# A helical minibinder against a bacterial YqcC-like protein

The starting design was an 86-residue minibinder that laid its first helix along a bacterial YqcC-like domain-containing protein. None of the designs here was made or assayed, so every structure and outcome is a computed prediction.

Target sequence: MSGNTRSEKDKQVLAKLAEIEAEMKRIEFWTDDPVKSEVTNFMDAPSFEWWLQCVFLPNARKAARKGEYPEKSQVGLLALRQYDYHTYVEEAQQLLMLLNQFDQLVENS

Starting binder: SKSRWEYFVEMLEDLFIIAQWAEKPLTKKQYKRGREILGEITNLLRRGTTREIADKVRPLVRELFEIMGESEEDFEKAAKALYALQ

A model of the two together, with the target as the first chain:
Amino acid sequence: MSGNTRSEKDKQVLAKLAEIEAEMKRIEFWTDDPVKSEVTNFMDAPSFEWWLQCVFLPNARKAARKGEYPEKSQVGLLALRQYDYHTYVEEAQQLLMLLNQFDQLVENS
Amino acid sequence: SKSRWEYFVEMLEDLFIIAQWAEKPLTKKQYKRGREILGEITNLLRRGTTREIADKVRPLVRELFEIMGESEEDFEKAAKALYALQ
């Protein structure tokens, strides 16, 4: 009767994205007036935090509203490299955990 | 500590992960092929960063960038970085 499985995943993903945005704001990784960038080369991108705010979050929200996700999500791996593997960034460890949880939600059917 | 070629491979992998959340995300076939390409590049560069190896890696980087929908300009930057590994 109730076909809530897709709707529940979409709700969980949207809730996790809201947690990610709130955490970015709490640790001051959020910019209220971000520089608009048309950089297509990651080597020249403003920052990983800019990509999270300006590309990842909008596109992930769009995906959740459509219920159409990529087959694989590895944003947690990017965050691990940024905040732990190359340089340990203590204040970002909660954000890293949230991004790993997001990946798990996306990859669960 | 990573070597220069390991950072180069990491850069390619990061771009590929970013492509998973691009406006037009990768298809299942594109994802599988990209993973195969990254593995082959890693295997080649592990053997050395000679000009001969770079010549074998360059077409793989081109195919990866085509899969990701990256511009010719961005591919040329990556190719320049590849040849600088010597």

At one end of that helix, the binder's Trp21 sat in a pocket lined by the target's Trp51, Phe56, Ala60, Pro70, Phe102 and Val106, with hydrogen bonds to Ser73 and, through its backbone, Asn59. Midway along, the binder's Ile17 lay against the target's Gln74, Leu77 and Leu78, while Leu15 and Ile18 met the target's Phe42. The binder's acidic Glu10, Glu13 and Asp14 gathered around the target's Arg81.

## The pocket and the middle of the first helix

The first design combined K2L, W21M and K28E, and ranked far worse than the start. Leu2 still touched the target's Tyr85, but Met21 lost much of the pocket and the hydrogen bond to Ser73. Glu28 also brought a negative charge near the target's Glu71. Either change could have hurt, and their effects could not be separated.

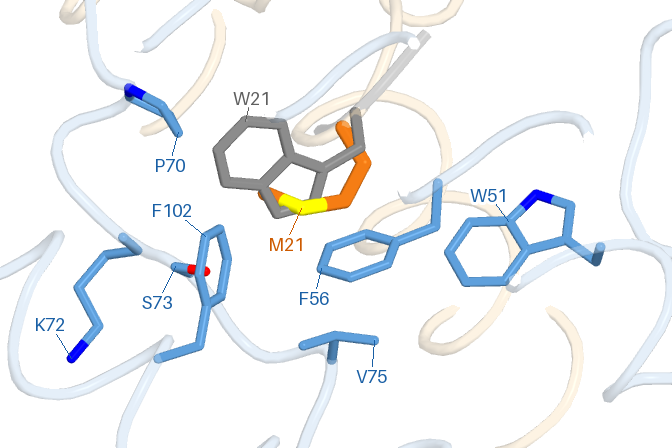
W21M near the target's Trp51, Phe56 and Phe102, with the old side chain gray, the new one orange and target residues blue. In every panel, a dashed line is a polar contact in that particular model; the text goes by what most predictions agree on, which may be fewer bonds.

I17T ranked worse than the start. The smaller, more polar threonine touched the target's Val75 in place of Gln74, Leu77 and Leu78, suggesting that isoleucine covered this largely greasy patch better. Contacts with the target's His86 and the salt bridge from the binder's Glu13 disappeared too.

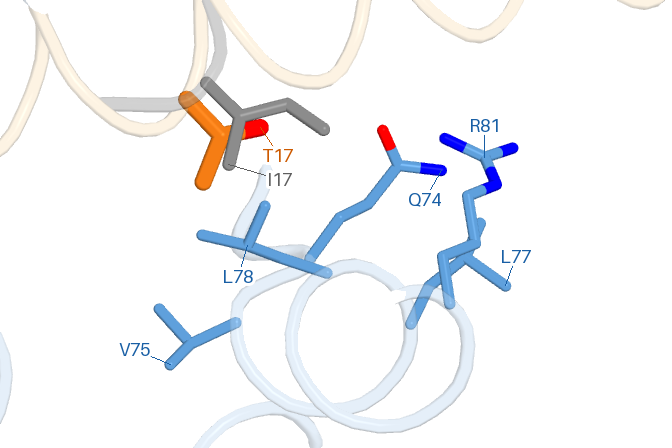
I17T beside the target's Gln74, Val75, Leu77 and Leu78.

With E13L, the design ranked worse. Leucine gave up the salt bridge to the target's Arg81 and only grazed its surroundings, while the binder's Trp21 lost touch with the target's Ser73. The new hydrophobic side chain seemed to find little to bury itself against.

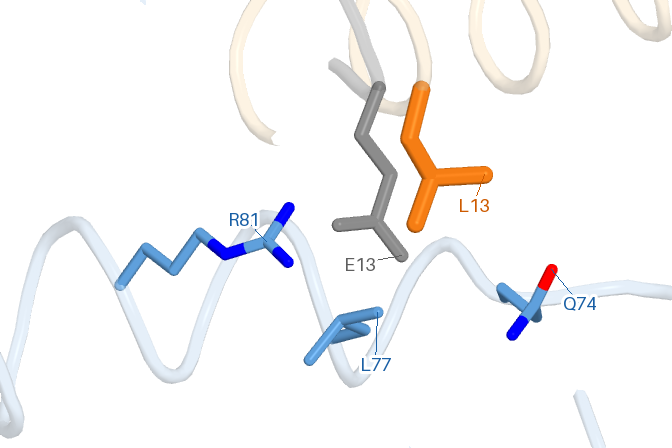
E13L next to the target's Gln74, Leu77 and Arg81.

The substitution W21H ranked worse than the start. Histidine stayed against the target's Trp51 and Phe56 and hydrogen-bonded to the backbone of Gln74, but no longer reached Ala60, Pro70, Phe102 or Val106. Its small ring probably left too much of the pocket empty.

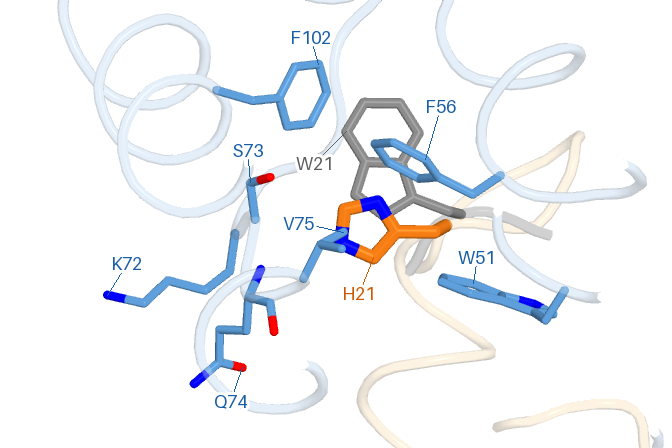
W21H among the target's Trp51, Phe56, Ser73 and Gln74.

Together, M11V, E13Y and I17T ranked far worse. Val11 lost a faint contact with the target's Met43, Tyr13 merely brushed Arg81, and Thr17 again let go of the target's Leu77 and Leu78. The drop exceeded that of I17T alone, so at least one of the other substitutions likely added to it.

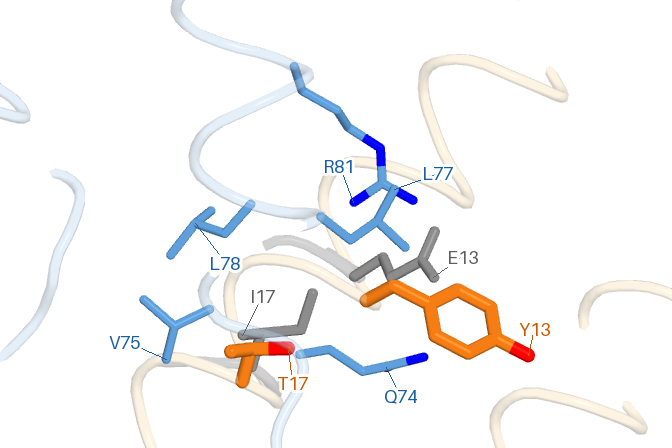
I17T and E13Y facing the target's Gln74, Leu77, Leu78 and Arg81.

## Around the target's Phe42

I18Q ranked better than the start and became the best design so far. Isoleucine had touched the target's Phe42 and Trp51, whereas glutamine kept only Trp51. A polar amide may suit this spot, but the contacts did not explain the gain.

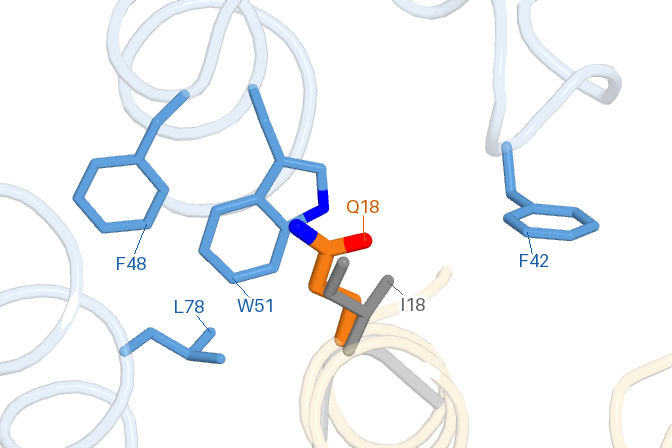
I18Q near the target's Phe42, Phe48 and Trp51.

Adding K2M, E70F and A81K gave a design that ranked better, and all three were carried forward with I18Q. Met2 kept the contact with the target's Tyr85, and Lys81, like the alanine before it, had no lasting partner. Phe70 rested against the target's Asn41, where glutamate had only skimmed Thr40.

Nearby, the binder's Leu15 gained the target's Met43, and the target's Phe42 exchanged the binder's Met11 and Phe65 for Gln18. A better fit around this target loop is plausible, though no single substitution can take the credit.

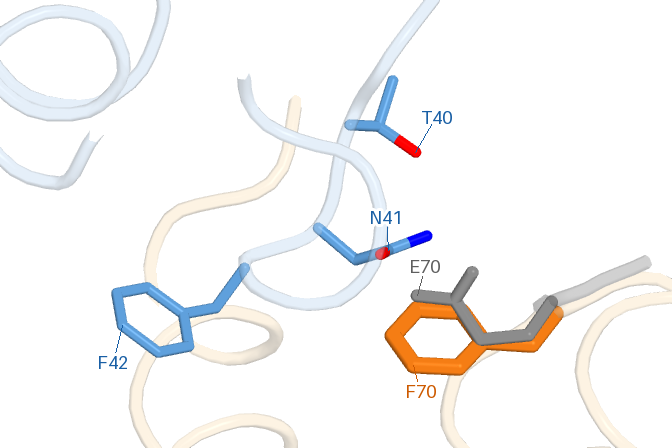
E70F alongside the target's Thr40, Asn41 and Phe42.

## The two ends of the first helix

Y7R ranked about the same as the best design so far and was not kept. Tyrosine had leaned on the target's His86, while arginine found no stable contact, so that pairing of rings apparently contributed little.

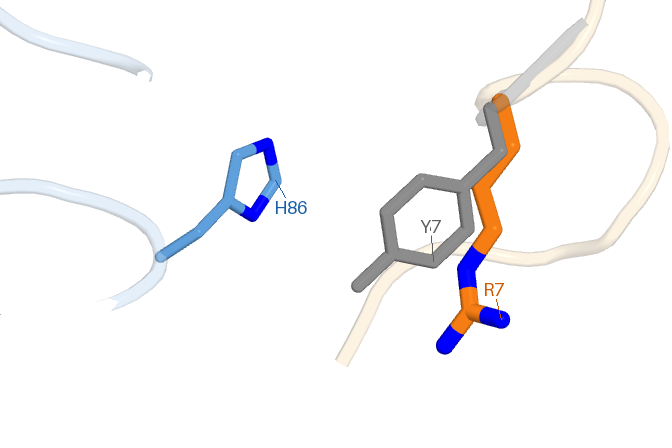
Y7R near the target's His86.

A design with D14W, W21F and E23D ranked far worse. Trp14 traded the salt bridge with the target's Arg81 for contacts with Phe48 and Trp51. Phe21 lost the target's Trp51 and Phe56 and the hydrogen bond to Ser73, while Asp23 formed salt bridges with the target's Lys62 and Lys66. The whole binder shifted, shedding contacts with the target's Tyr85 and His86. The new interactions evidently did not repay those lost.

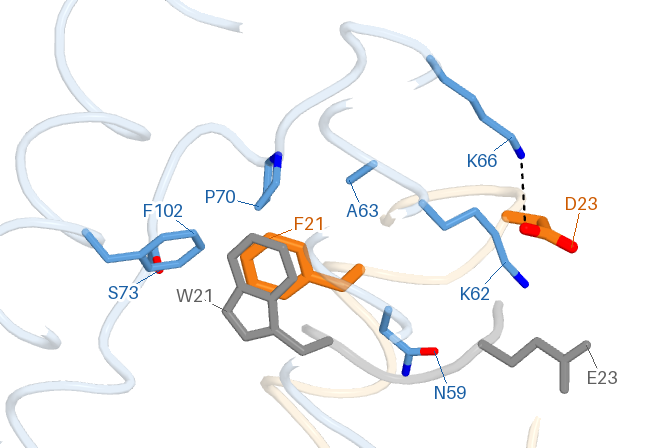
W21F and E23D with the target's Asn59, Lys62, Lys66, Pro70 and Phe102.

On its own, W21L ranked far worse. Leucine reached only the target's Phe56, Ser73 and Val75, and the hydrogen bonds to Asn59 and Ser73 were gone. Hydrophobic character alone appeared insufficient for this pocket.

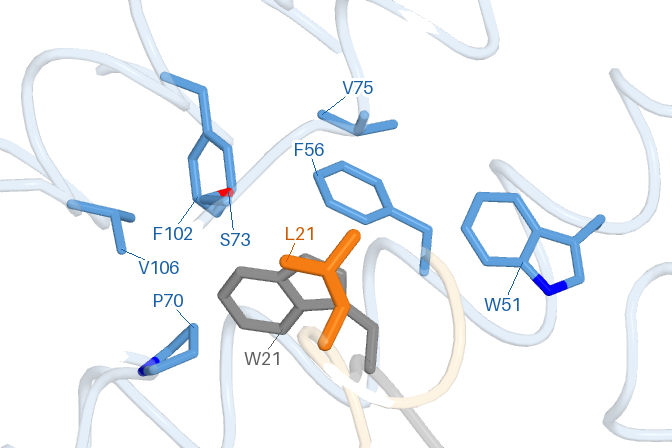
W21L among the target's Trp51, Phe56, Ser73 and Val75.

W21Y came out roughly level with the best design so far, and tryptophan stayed. Tyrosine touched less of the pocket, but held the target's Trp51, Phe56 and Val75, preserved the bonds to Asn59 and Ser73, and added hydrogen bonds to the backbone of Gln74 and Val75. Across the variants tried, the pocket seemed to prefer a large aromatic side chain that could also hydrogen-bond. Histidine is smaller, phenylalanine has no polar group, and leucine and methionine have no ring.

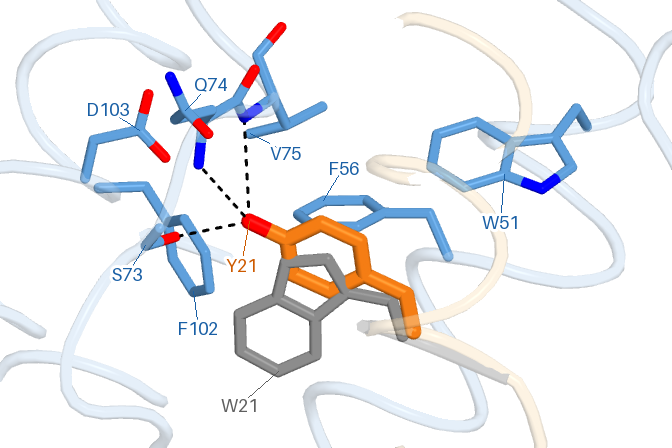
W21Y beside the target's Trp51, Phe56, Ser73, Gln74 and Val75.

## The target's Arg81 and other charged residues

E13H left the ranking essentially unchanged and was not adopted. Histidine replaced the salt bridge to the target's Arg81 with a hydrogen bond, hinting that a negative charge was optional here.

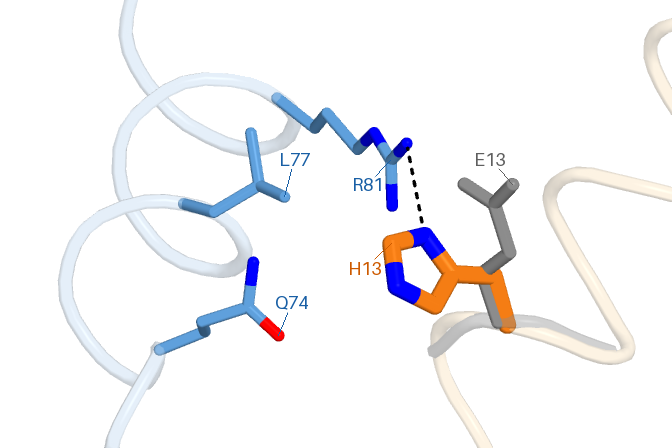
E13H near the target's Gln74, Leu77 and Arg81.

With E13A, the design ranked about the same, so glutamate remained. Alanine scarcely reached the target's Arg81, although the binder's Asp14 settled against that arginine. The salt bridge looked dispensable, at least in this design, so its loss may not have been the whole reason E13L ranked worse earlier.

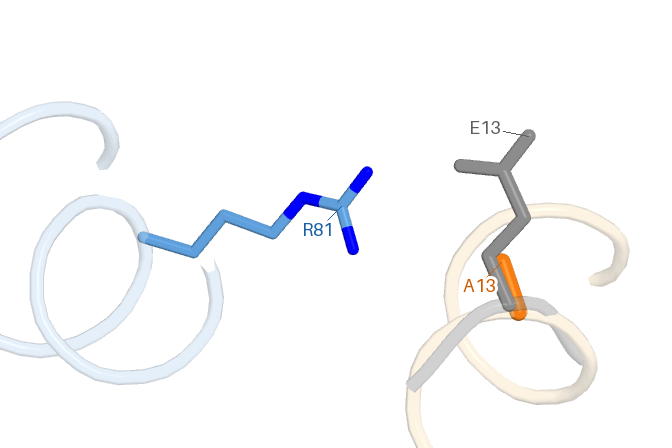
E13A opposite the target's Arg81.

E23R made no real difference to the ranking and was set aside. Glutamate had lightly touched the target's Asn59, whereas arginine sat near the positive Lys62. The binder's Phe70 also picked up the target's Phe42. Any repulsion at this loop position was presumably mild or offset.

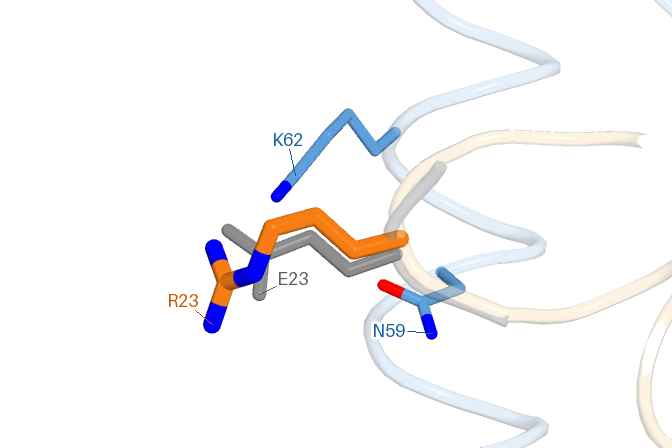
E23R near the target's Asn59 and Lys62.

The E13N design ranked on a par with the best so far and was not retained. Like alanine, asparagine gave up the salt bridge for a glancing contact with the target's Arg81, and the binder's Asp14 again nestled against it.

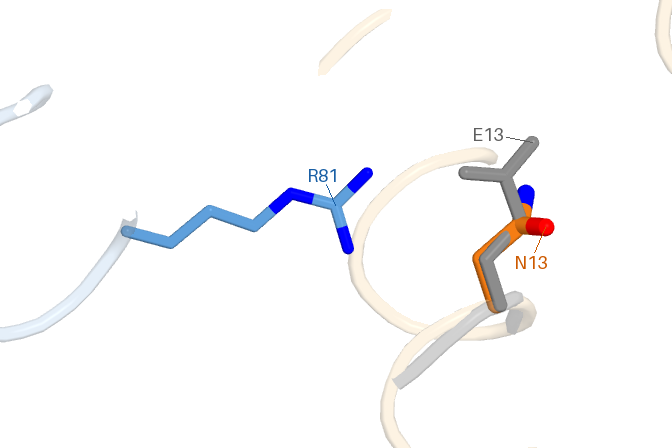
E13N beside the target's Arg81.

K77L, in the binder's fourth helix, ranked about even, and lysine was kept. Leucine exchanged a salt bridge with the target's Asp44 for hydrophobic contact with Met43. Other binder residues both gained and lost contacts along the target's Asn41, Phe42 and Met43, and these changes may have cancelled out.

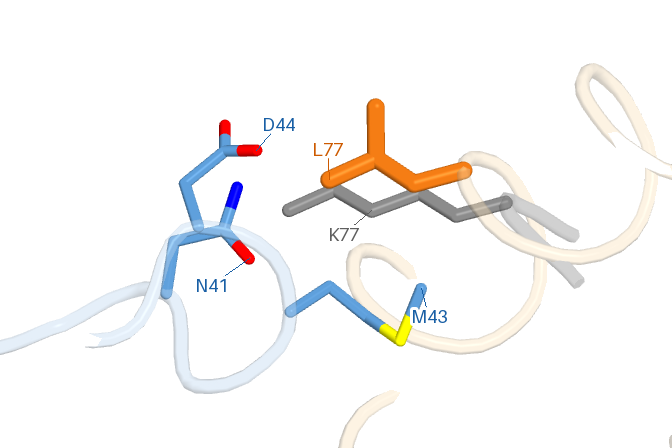
K77L by the target's Asn41, Met43 and Asp44.

D14N ranked better than the best design so far and was kept. Asparagine, nearly the same shape as aspartate but neutral, stayed against the target's Leu78 and held Arg81 by a hydrogen bond instead of a salt bridge. The binder's Met2 also gained the target's His86. With the binder's Glu10 and Glu13 already near that arginine, another acid may have been surplus, and an amide is generally easier to bury beside a leucine.

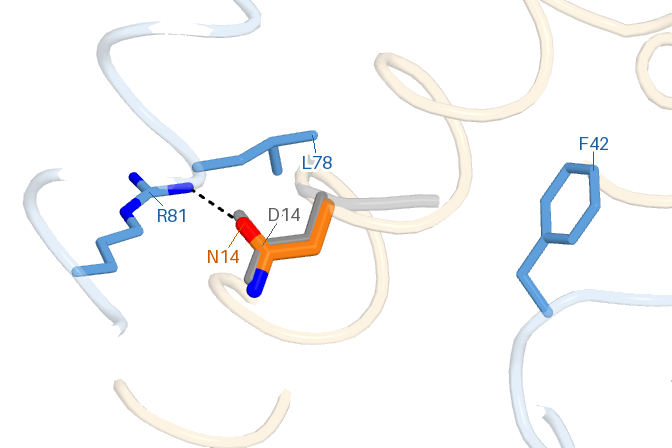
D14N with the target's Phe42, Leu78 and Arg81.

## The whole interface

The best design overall carried K2M, D14N, I18Q, E70F and A81K. It ranked far better than the start, and its interface was predicted with confidence.

Final binder: SMSRWEYFVEMLENLFIQAQWAEKPLTKKQYKRGREILGEITNLLRRGTTREIADKVRPLVRELFEIMGFSEEDFEKAAKKLYALQ

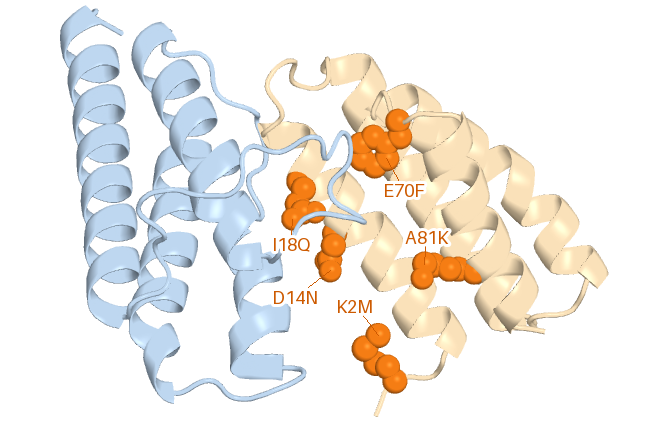
The final complex, with the target pale blue, the binder pale orange and side chains that differ from the start as orange spheres.

The predictions favored a binder anchored by its first helix. Binder position 21 called for a large aromatic side chain able to hydrogen-bond, tryptophan or tyrosine, and position 17 did better with hydrophobic isoleucine against the target's Leu78. Neutral amides were preferred at binder positions 14 and 18, while Glu10 and Glu13 paired with the target's Arg81. The binder's Met2, Phe70 and Lys81 were favored as a group, with their separate roles unresolved.

Binder positions 7, 23 and 77 tolerated the substitutions tried singly, and position 13 accepted small or polar residues. The predictions argued against a small or nonaromatic side chain at 21, threonine at 17 and a bulky hydrophobic residue at 13.